Fitting a minibinder to the sheet of a nickel-responsive regulator

The surface in question is a beta-sheet face of a putative bacterial nickel-responsive regulator, where leucine, valine and methionine side chains mix with threonines and histidines. A 70-residue minibinder lays its own five strands across it. All the structures here are predictions, and every verdict on binding comes from scoring those models, with nothing measured.

The target sequence: MSDLVRLSLSIERPLYEQLERLAAHGEFANRSEFVRGMIRDRLVHEAWQGDGEALATITLVYDHHQSQLTERLVELQHSHHSAVLAATHVHLDEHLCAEMIMVRGAPGEIRHLADHMRQQKGVHHLALSMTHSRPLDPASARSGRRSRAVRHRKHRH

The starting binder: EIRISQRAYEEGDYIYLEAILERIDEDGNKYRLEVTLRHKRGTNDFRLTKREYDKDGNLVDYEVQEIRVR

Structure prediction before any mutation:
């Protein structure tokens, strides 16, 4: 059983107004839940920072008839230091494929790979979905390990 | 360590591509990222959903992108 603790904060009025706006527009219904969400988000970021690596998916929609596109995408994956863990794809129609590429690596390396893939002719859209991470700060790192439990939830439509 | 679950499936007019990535730390805690791409057949419409969970199973990040390709 976790106890709730009350705390009192002083913040500048302009910042307070932004807090209220964000809390009203997010999935969190009230100010306390929004703040707790921010704290949890920071803790997740620190848990991932412990290894200096993030996990991500690179999701792309592309024209699989575009000349040499598949070959260029493979070459980009091999020429970057990020480790591709898995990929899955589906043919959508005669011209379009969707592909999800699962990667691990330093956040900057993952972003660099995604940016290069996005630039290839025939890639109609690319989205990068990465675990929350921040630039490394060697001075603050105790090689943090964090206790974390993941709630599994089946997603259906 | 790192666990990956991935699948592609269809329900009704929609095509789904899902990935679940978990990191398991040395204490056995699980950190999870879920990403789903949904496509409506016969359209250029896609929806990308990201869900990230902390070790206690709380949702800590949720993003939805509505995507239209040409």

Each mutant carries substitutions in the binder and is compared with the reference, the best design up to that point.

What does Tyr16Asp + Asn29Val + Leu48Ile do? It underperforms the starting design in silico, with no reliable placement on the target. Of the three binder positions, only Leu48 on strand 4 had a steady contact, against target Thr59. Isoleucine branches closer to the backbone and may fit there less well, though the other two changes could affect the fold.

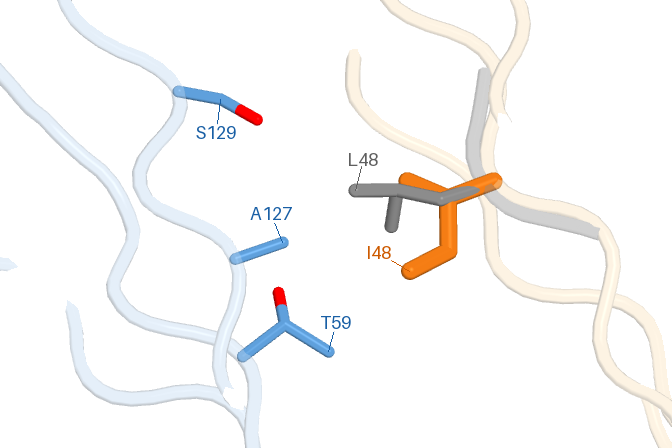
Leu48Ile overlaid on the earlier pose near target Thr59, Ala127 and Ser129, with the old side chain gray, the new one orange and target residues blue. The close-ups each come from a single predicted structure, whose polar contacts are dashed; the text goes by what most predictions agree on, which may be fewer bonds.

How does Leu21Tyr + Arg23Phe + Ile67Val fare? It ranks lower, and the model cannot settle on a complex. On binder strand 2, Leu21 lay against target Leu55 and Met102, while Arg23 touched target Trp48 and paired with Asp51. Two aromatic rings here add bulk and remove the salt bridge, and Val67 shortens a side chain that reached target His125. Any of these could contribute.

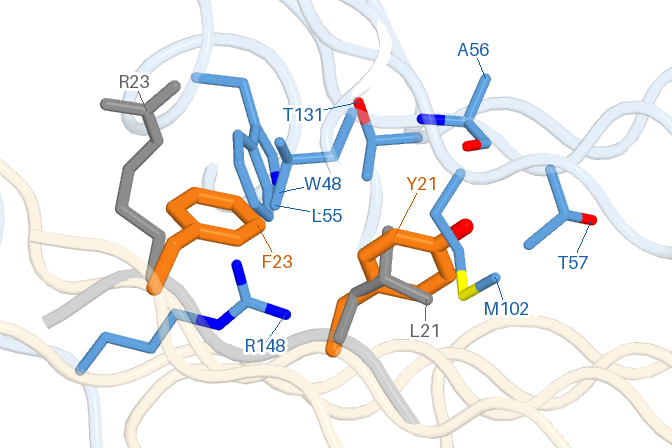
Leu21Tyr and Arg23Phe overlaid on the earlier pose, near target Trp48, Leu55, Met102 and Thr131.

What about His39Arg + Glu52Phe + Gln65Glu? This mutant comes out far ahead in the prediction and becomes the reference. Binder His39 simply rested on target Leu92; the longer, positive arginine keeps that contact, hydrogen-bonds to the Leu92 backbone and forms a salt bridge with neighboring Asp93. Binder Phe52 trades the glutamate's hydrogen bonds to target Trp48 and the His132 backbone for packing against Ala47, Trp48 and Thr131. On strand 5, Glu65 hydrogen-bonds to target His125, which the glutamine only grazed. The binder also shifts, and the gain belongs to the trio as a whole.

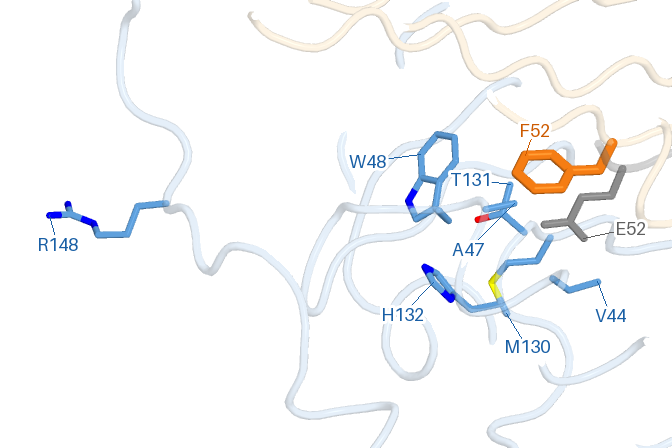
Glu52Phe among target Ala47, Trp48, Thr131 and His132.

Where does Gln6Val + Arg23Trp + Glu26Ser land? It outperforms the reference in silico and replaces it. Binder Val6 packs against target Thr88, giving up the glutamine's hydrogen bond to that residue and its contact with Met102. Binder Trp23 lies on target Leu55 and Thr131, whereas the arginine leaned on Trp48, and Ser26 brings a previously unengaged loop position against target Leu136. The pose moves again. Covering nonpolar surface with valine and a broad indole ring is a plausible source of the gain.

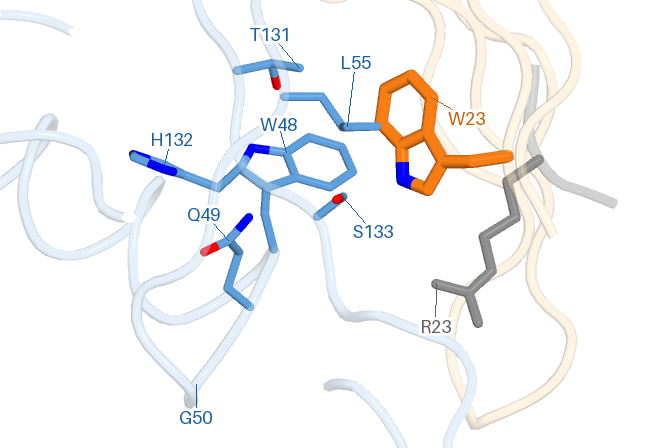
Arg23Trp with target Trp48, Leu55 and Thr131.

How does Glu1Tyr + Leu17Gln + Lys55Asn compare? It is far inferior by the score, yielding no trustworthy complex. Binder positions 1 and 55 had no lasting target contacts, but Leu17 on strand 2 sat against target Val90, Ala98 and Met100. An amide would find few hydrogen-bond partners among those side chains, making Gln17 the main suspect.

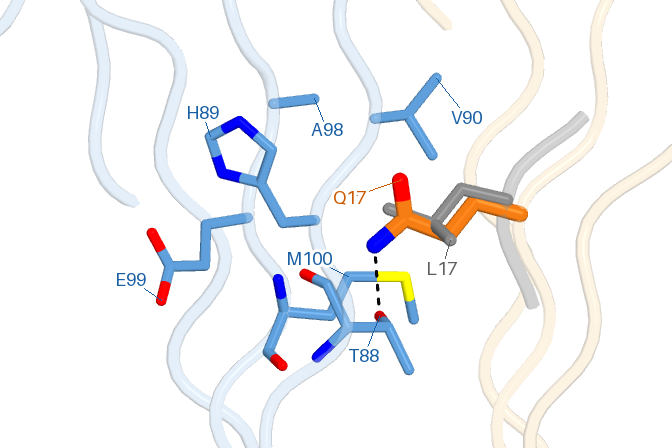
Leu17Gln facing target Val90, Ala98 and Met100.

And Leu17Thr + Tyr31Arg + Lys50Glu? The set is predicted to be strongly deleterious, and the docking becomes uncertain. Threonine is shorter and more polar than leucine, so it probably covers the same patch poorly. Binder Tyr31 had no steady contact, but Lys50 donated a hydrogen bond to the backbone of target Met130, which a charged glutamate cannot do.

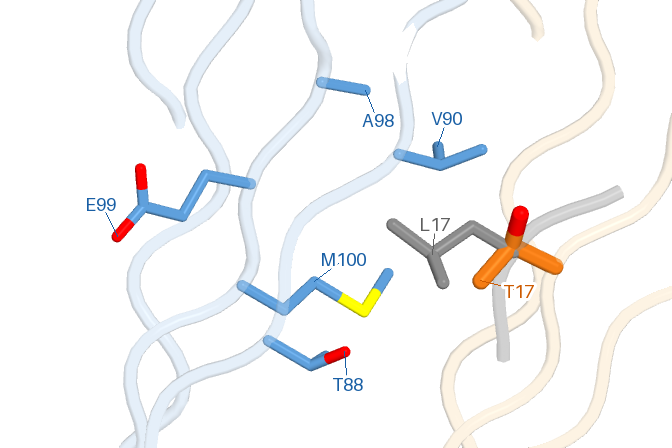
Leu17Thr overlaid on the earlier pose, near target Val90, Ala98 and Met100.

What comes of Ala8Ile + Leu48His? The pair ranks higher and is carried forward as the reference. On binder strand 1, Ile8 reaches target Val90, where alanine made no steady contact. Binder His48 keeps the leucine's packing on target Thr59, adds a hydrogen bond to it and also touches Ala127. Threonine offers both a methyl and a hydroxyl, so a ring that can pack and hydrogen-bond seems a natural partner. The pose adjusts, and either substitution or both may be responsible.

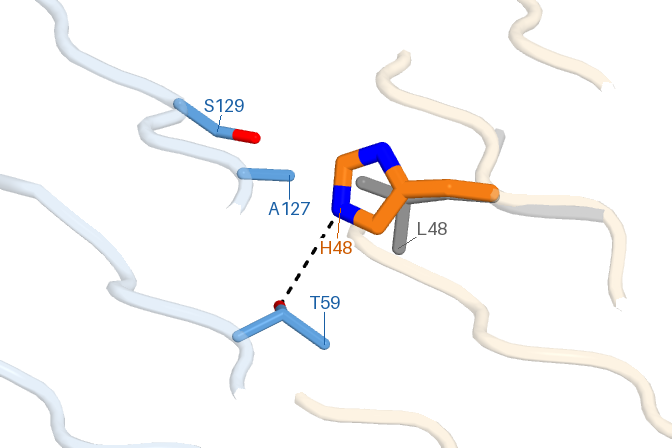
Leu48His by target Thr59, Ala127 and Ser129, with the old binder overlaid on the new pose.

Does Ile2Val + Asp13Asn + Arg70Gln change anything? It is predicted to be neutral, so the reference stays. Binder Ile2 touched target Leu55, Leu85 and Arg104, and the smaller valine retains only Leu55, apparently at little cost. The two loop positions have no steady target contact before or after.

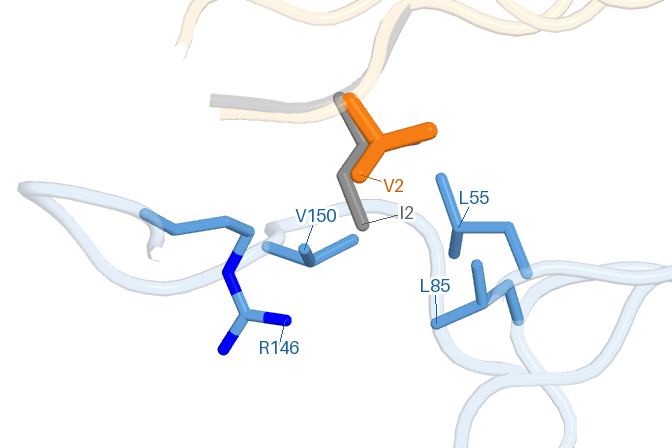
Ile2Val near target Leu55 and Leu85, with the old binder overlaid on the new pose.

How is Arg39Val + Phe46Tyr + Asp61Glu received? It falls far behind in the prediction, with no dependable binding mode. Valine cannot reproduce binder Arg39's bonds to target Asp93 and the Leu92 backbone. Binder Phe46 nestled among target Val61, Leu92 and Leu96, where an added hydroxyl may be hard to accommodate. Binder Asp61 was not steadily engaged.

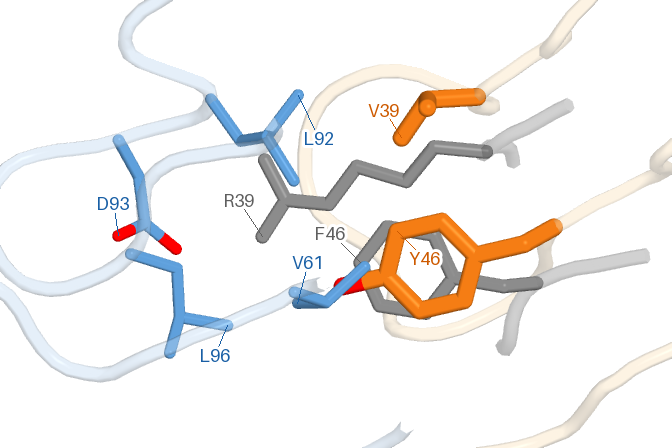
Phe46Tyr and Arg39Val with target Val61, Leu92, Asp93 and Leu96.

What happens with Ile2Val + Glu18Gln + Gly57Asp? It ranks about level with the reference and is not kept. This time binder Val2 touches both target Leu55 and Leu85. Binder position 18 only brushes target Met100 with either side chain, and position 57 remains unengaged.

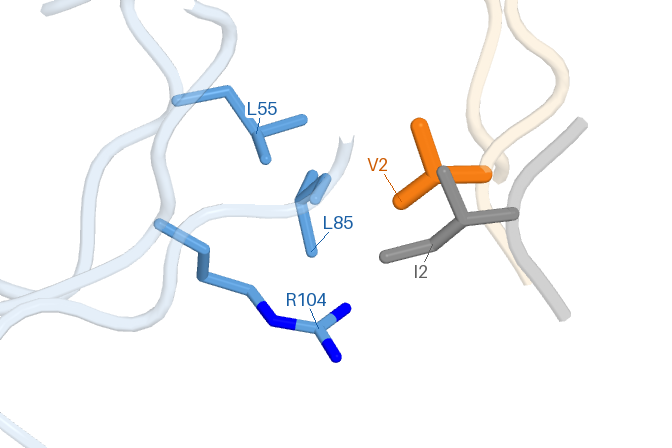
Ile2Val beside target Leu55, Leu85 and Arg104.

Where does Leu17Asn + Phe52Leu + Val69His rank? Much lower, with the binder's position left unresolved. Asn17 puts a short polar group where leucine met target Val90 and Met100. The binder also loses the Phe52 ring on target Thr131 and changes Val69, which lay against target Leu96 and His124, so the blame cannot be pinned on one site.

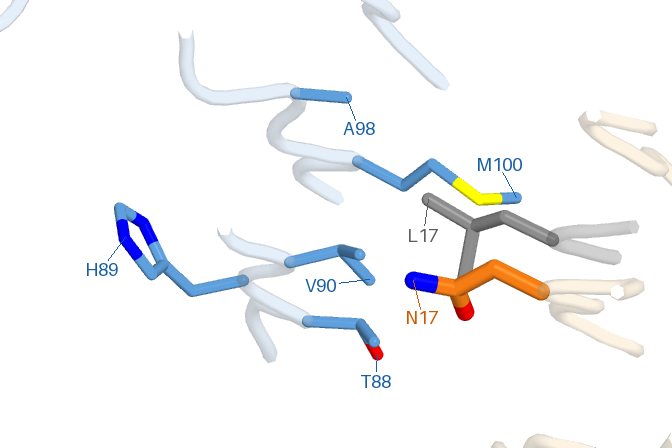
Leu17Asn near target Thr88, Val90 and Met100.

What is the effect of Asn44His + Lys50Leu + Val60Trp? It underperforms badly in silico and gives no convincing pose. Binder Lys50 lay along target Ser129 and hydrogen-bonded to the Met130 backbone, a bond leucine cannot make. Binder Asn44 only skimmed target Leu96 and Val60 had no steady contact, although larger rings at those sites could cause trouble of their own.

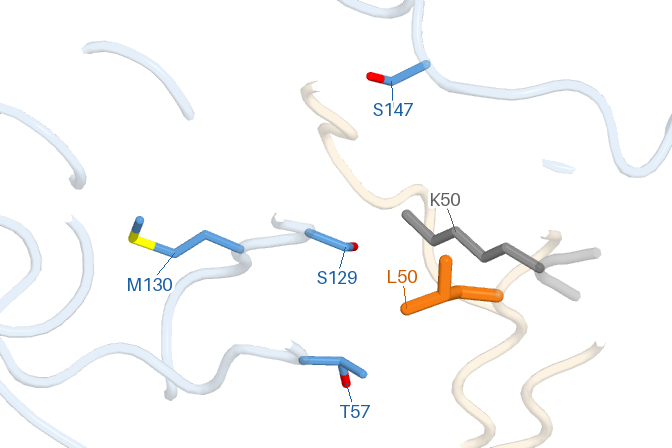
Lys50Leu by target Thr57, Ser129 and Met130.

How about Leu17Glu + Phe52Tyr + Glu65Ala? By the score it is greatly inferior, and no well-defined complex emerges. Binder Glu17 would press a charge against target Val90 and Met100, which is usually costly. Ala65 also gives up the hydrogen bond to target His125, and Tyr52 adds a hydroxyl to the ring that sat on target Thr131.

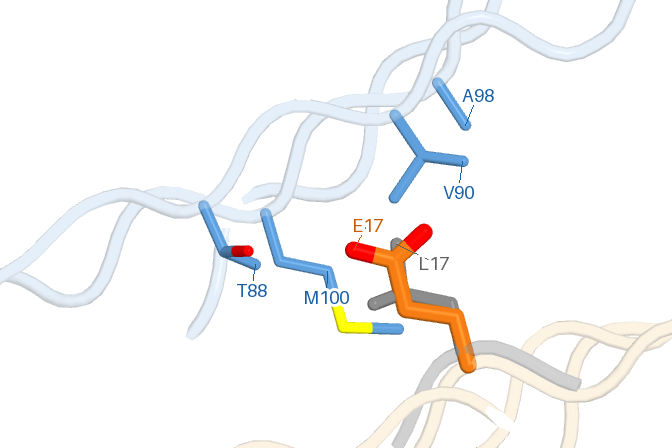
Leu17Glu overlaid on the earlier pose, near target Val90, Ala98 and Met100.

Does Glu10Val + Asp61Glu make a difference? The prediction is essentially a tie, and the reference stands. Neither binder position holds a steady contact in either form, though binder Leu33 slips off target Thr131. Since Glu61 is tolerated here, the earlier loss with Arg39Val + Phe46Tyr + Asp61Glu more likely arose at position 39 or 46.

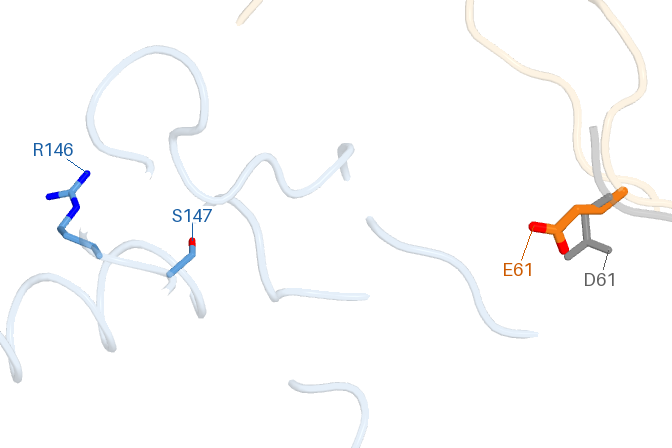
Asp61Glu with target Arg146 and Ser147.

What does Leu17Glu + Ala19His + Ile67Leu bring? It comes out well behind, by a wide margin and without a credible docked structure. Binder Glu17 again faces nonpolar side chains. His19 adds bulk where alanine just reached target Met100 and Met102, and Leu67 reshapes the contact with target His125. The charge at 17 is the common thread with the other Glu17 mutant.

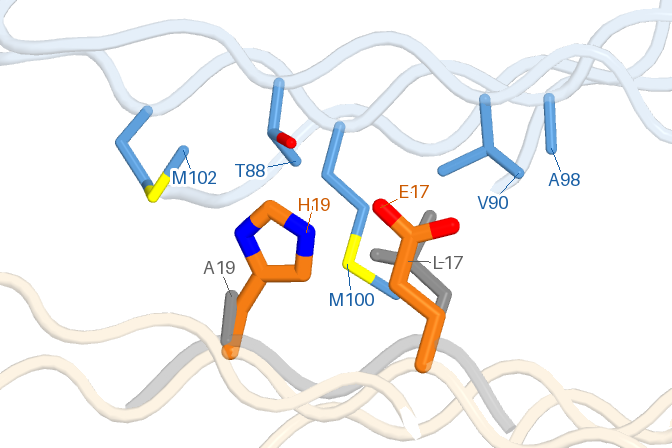
Leu17Glu and Ala19His overlaid on the earlier pose, near target Val90, Met100 and Met102.

How does Ile2Thr + Leu17Phe + Trp23Tyr perform? It scores on a par with the reference, which is retained. Binder Phe17 keeps target Val90 and Met100 and spreads onto Thr88, Ala98 and Glu99, consistent with this site needing hydrophobic character more than leucine specifically. Binder Thr2 hardly reaches the isoleucine's three partners, and Tyr23 holds target Leu55 while exchanging Thr131 for Trp48. Gains and losses may cancel in the shifted pose.

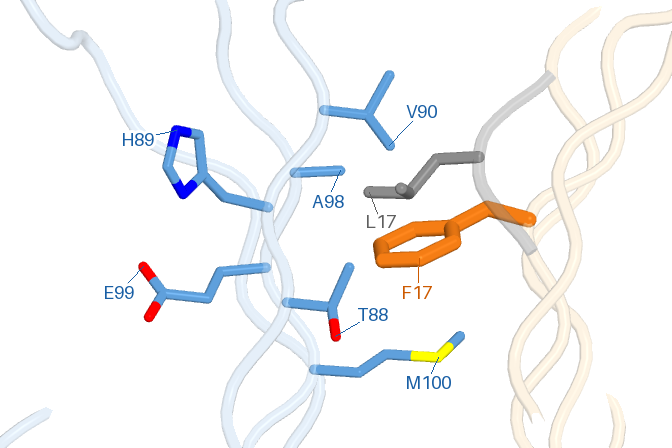
Leu17Phe against target Thr88, Val90, Ala98, Glu99 and Met100.

And what of Leu21Met + Leu33Tyr + Glu65Tyr? It ranks far lower, although it still docks. Binder Met21 adds target Leu55 and Ala56 to its Met102 contact, and Tyr33 extends from target Thr131 to Ser129 and Met130. However, Tyr65 abandons the hydrogen bond to target His125 to lie on Phe28, and binder Lys50 loses its bond to the Met130 backbone as the pose moves. The extra packing seemingly cannot make up for those polar links.

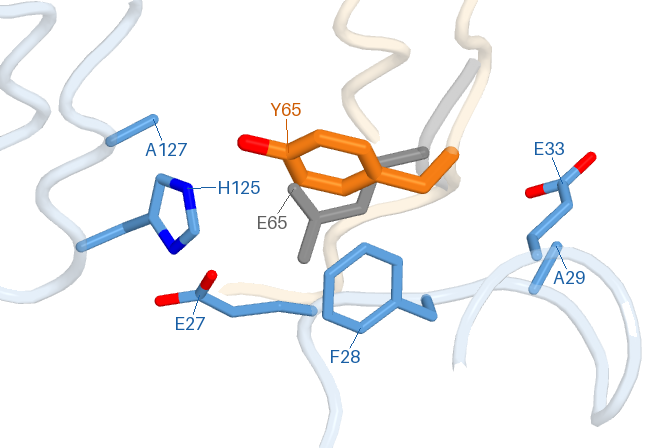
Glu65Tyr near target Phe28, His125 and Ala127, with the old binder overlaid on the new pose.

The best design overall combines His39Arg + Glu52Phe + Gln65Glu, Gln6Val + Arg23Trp + Glu26Ser and Ala8Ile + Leu48His. It ranks far above the start, with a confidently predicted interface.

Its sequence: EIRISVRIYEEGDYIYLEAILEWIDSDGNKYRLEVTLRRKRGTNDFRHTKRFYDKDGNLVDYEVEEIRVR

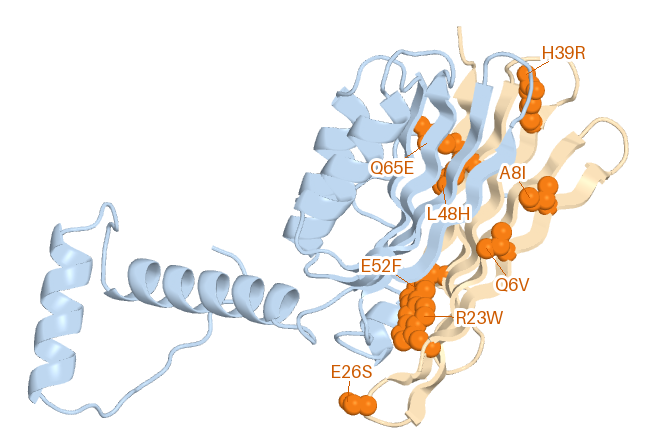
The final complex, with the target pale blue, the binder pale orange and side chains that differ from the start as orange spheres.

For this target, the predictions favor a hydrophobic center with well-placed polar bonds around it. Binder position 17 suits leucine or phenylalanine against target Val90 and Met100, and every mutant with a polar or charged residue there fell far behind. Binder Ile4, Val6 and Ile8 cover the target from Leu85 to Val90, Leu21 meets Met102, and Phe46 sits among Val61, Leu92 and Leu96. Aromatic rings at binder positions 23 and 52 cover target Thr131, with Trp23 also reaching Leu55.

The favored polar pairs are binder Arg39 with target Asp93 and the Leu92 backbone, binder His48 with target Thr59, binder Lys50 with the target Met130 backbone, and binder Glu65 with target His125. Binder position 2 tolerates smaller side chains, and changes at unengaged sites such as 10, 13, 57 and 70 showed no predicted benefit. Because substitutions always came in groups, these assignments remain inferences, but the models argue against polarity at 17 and against trading the bonds at 39, 50 and 65 for more packing.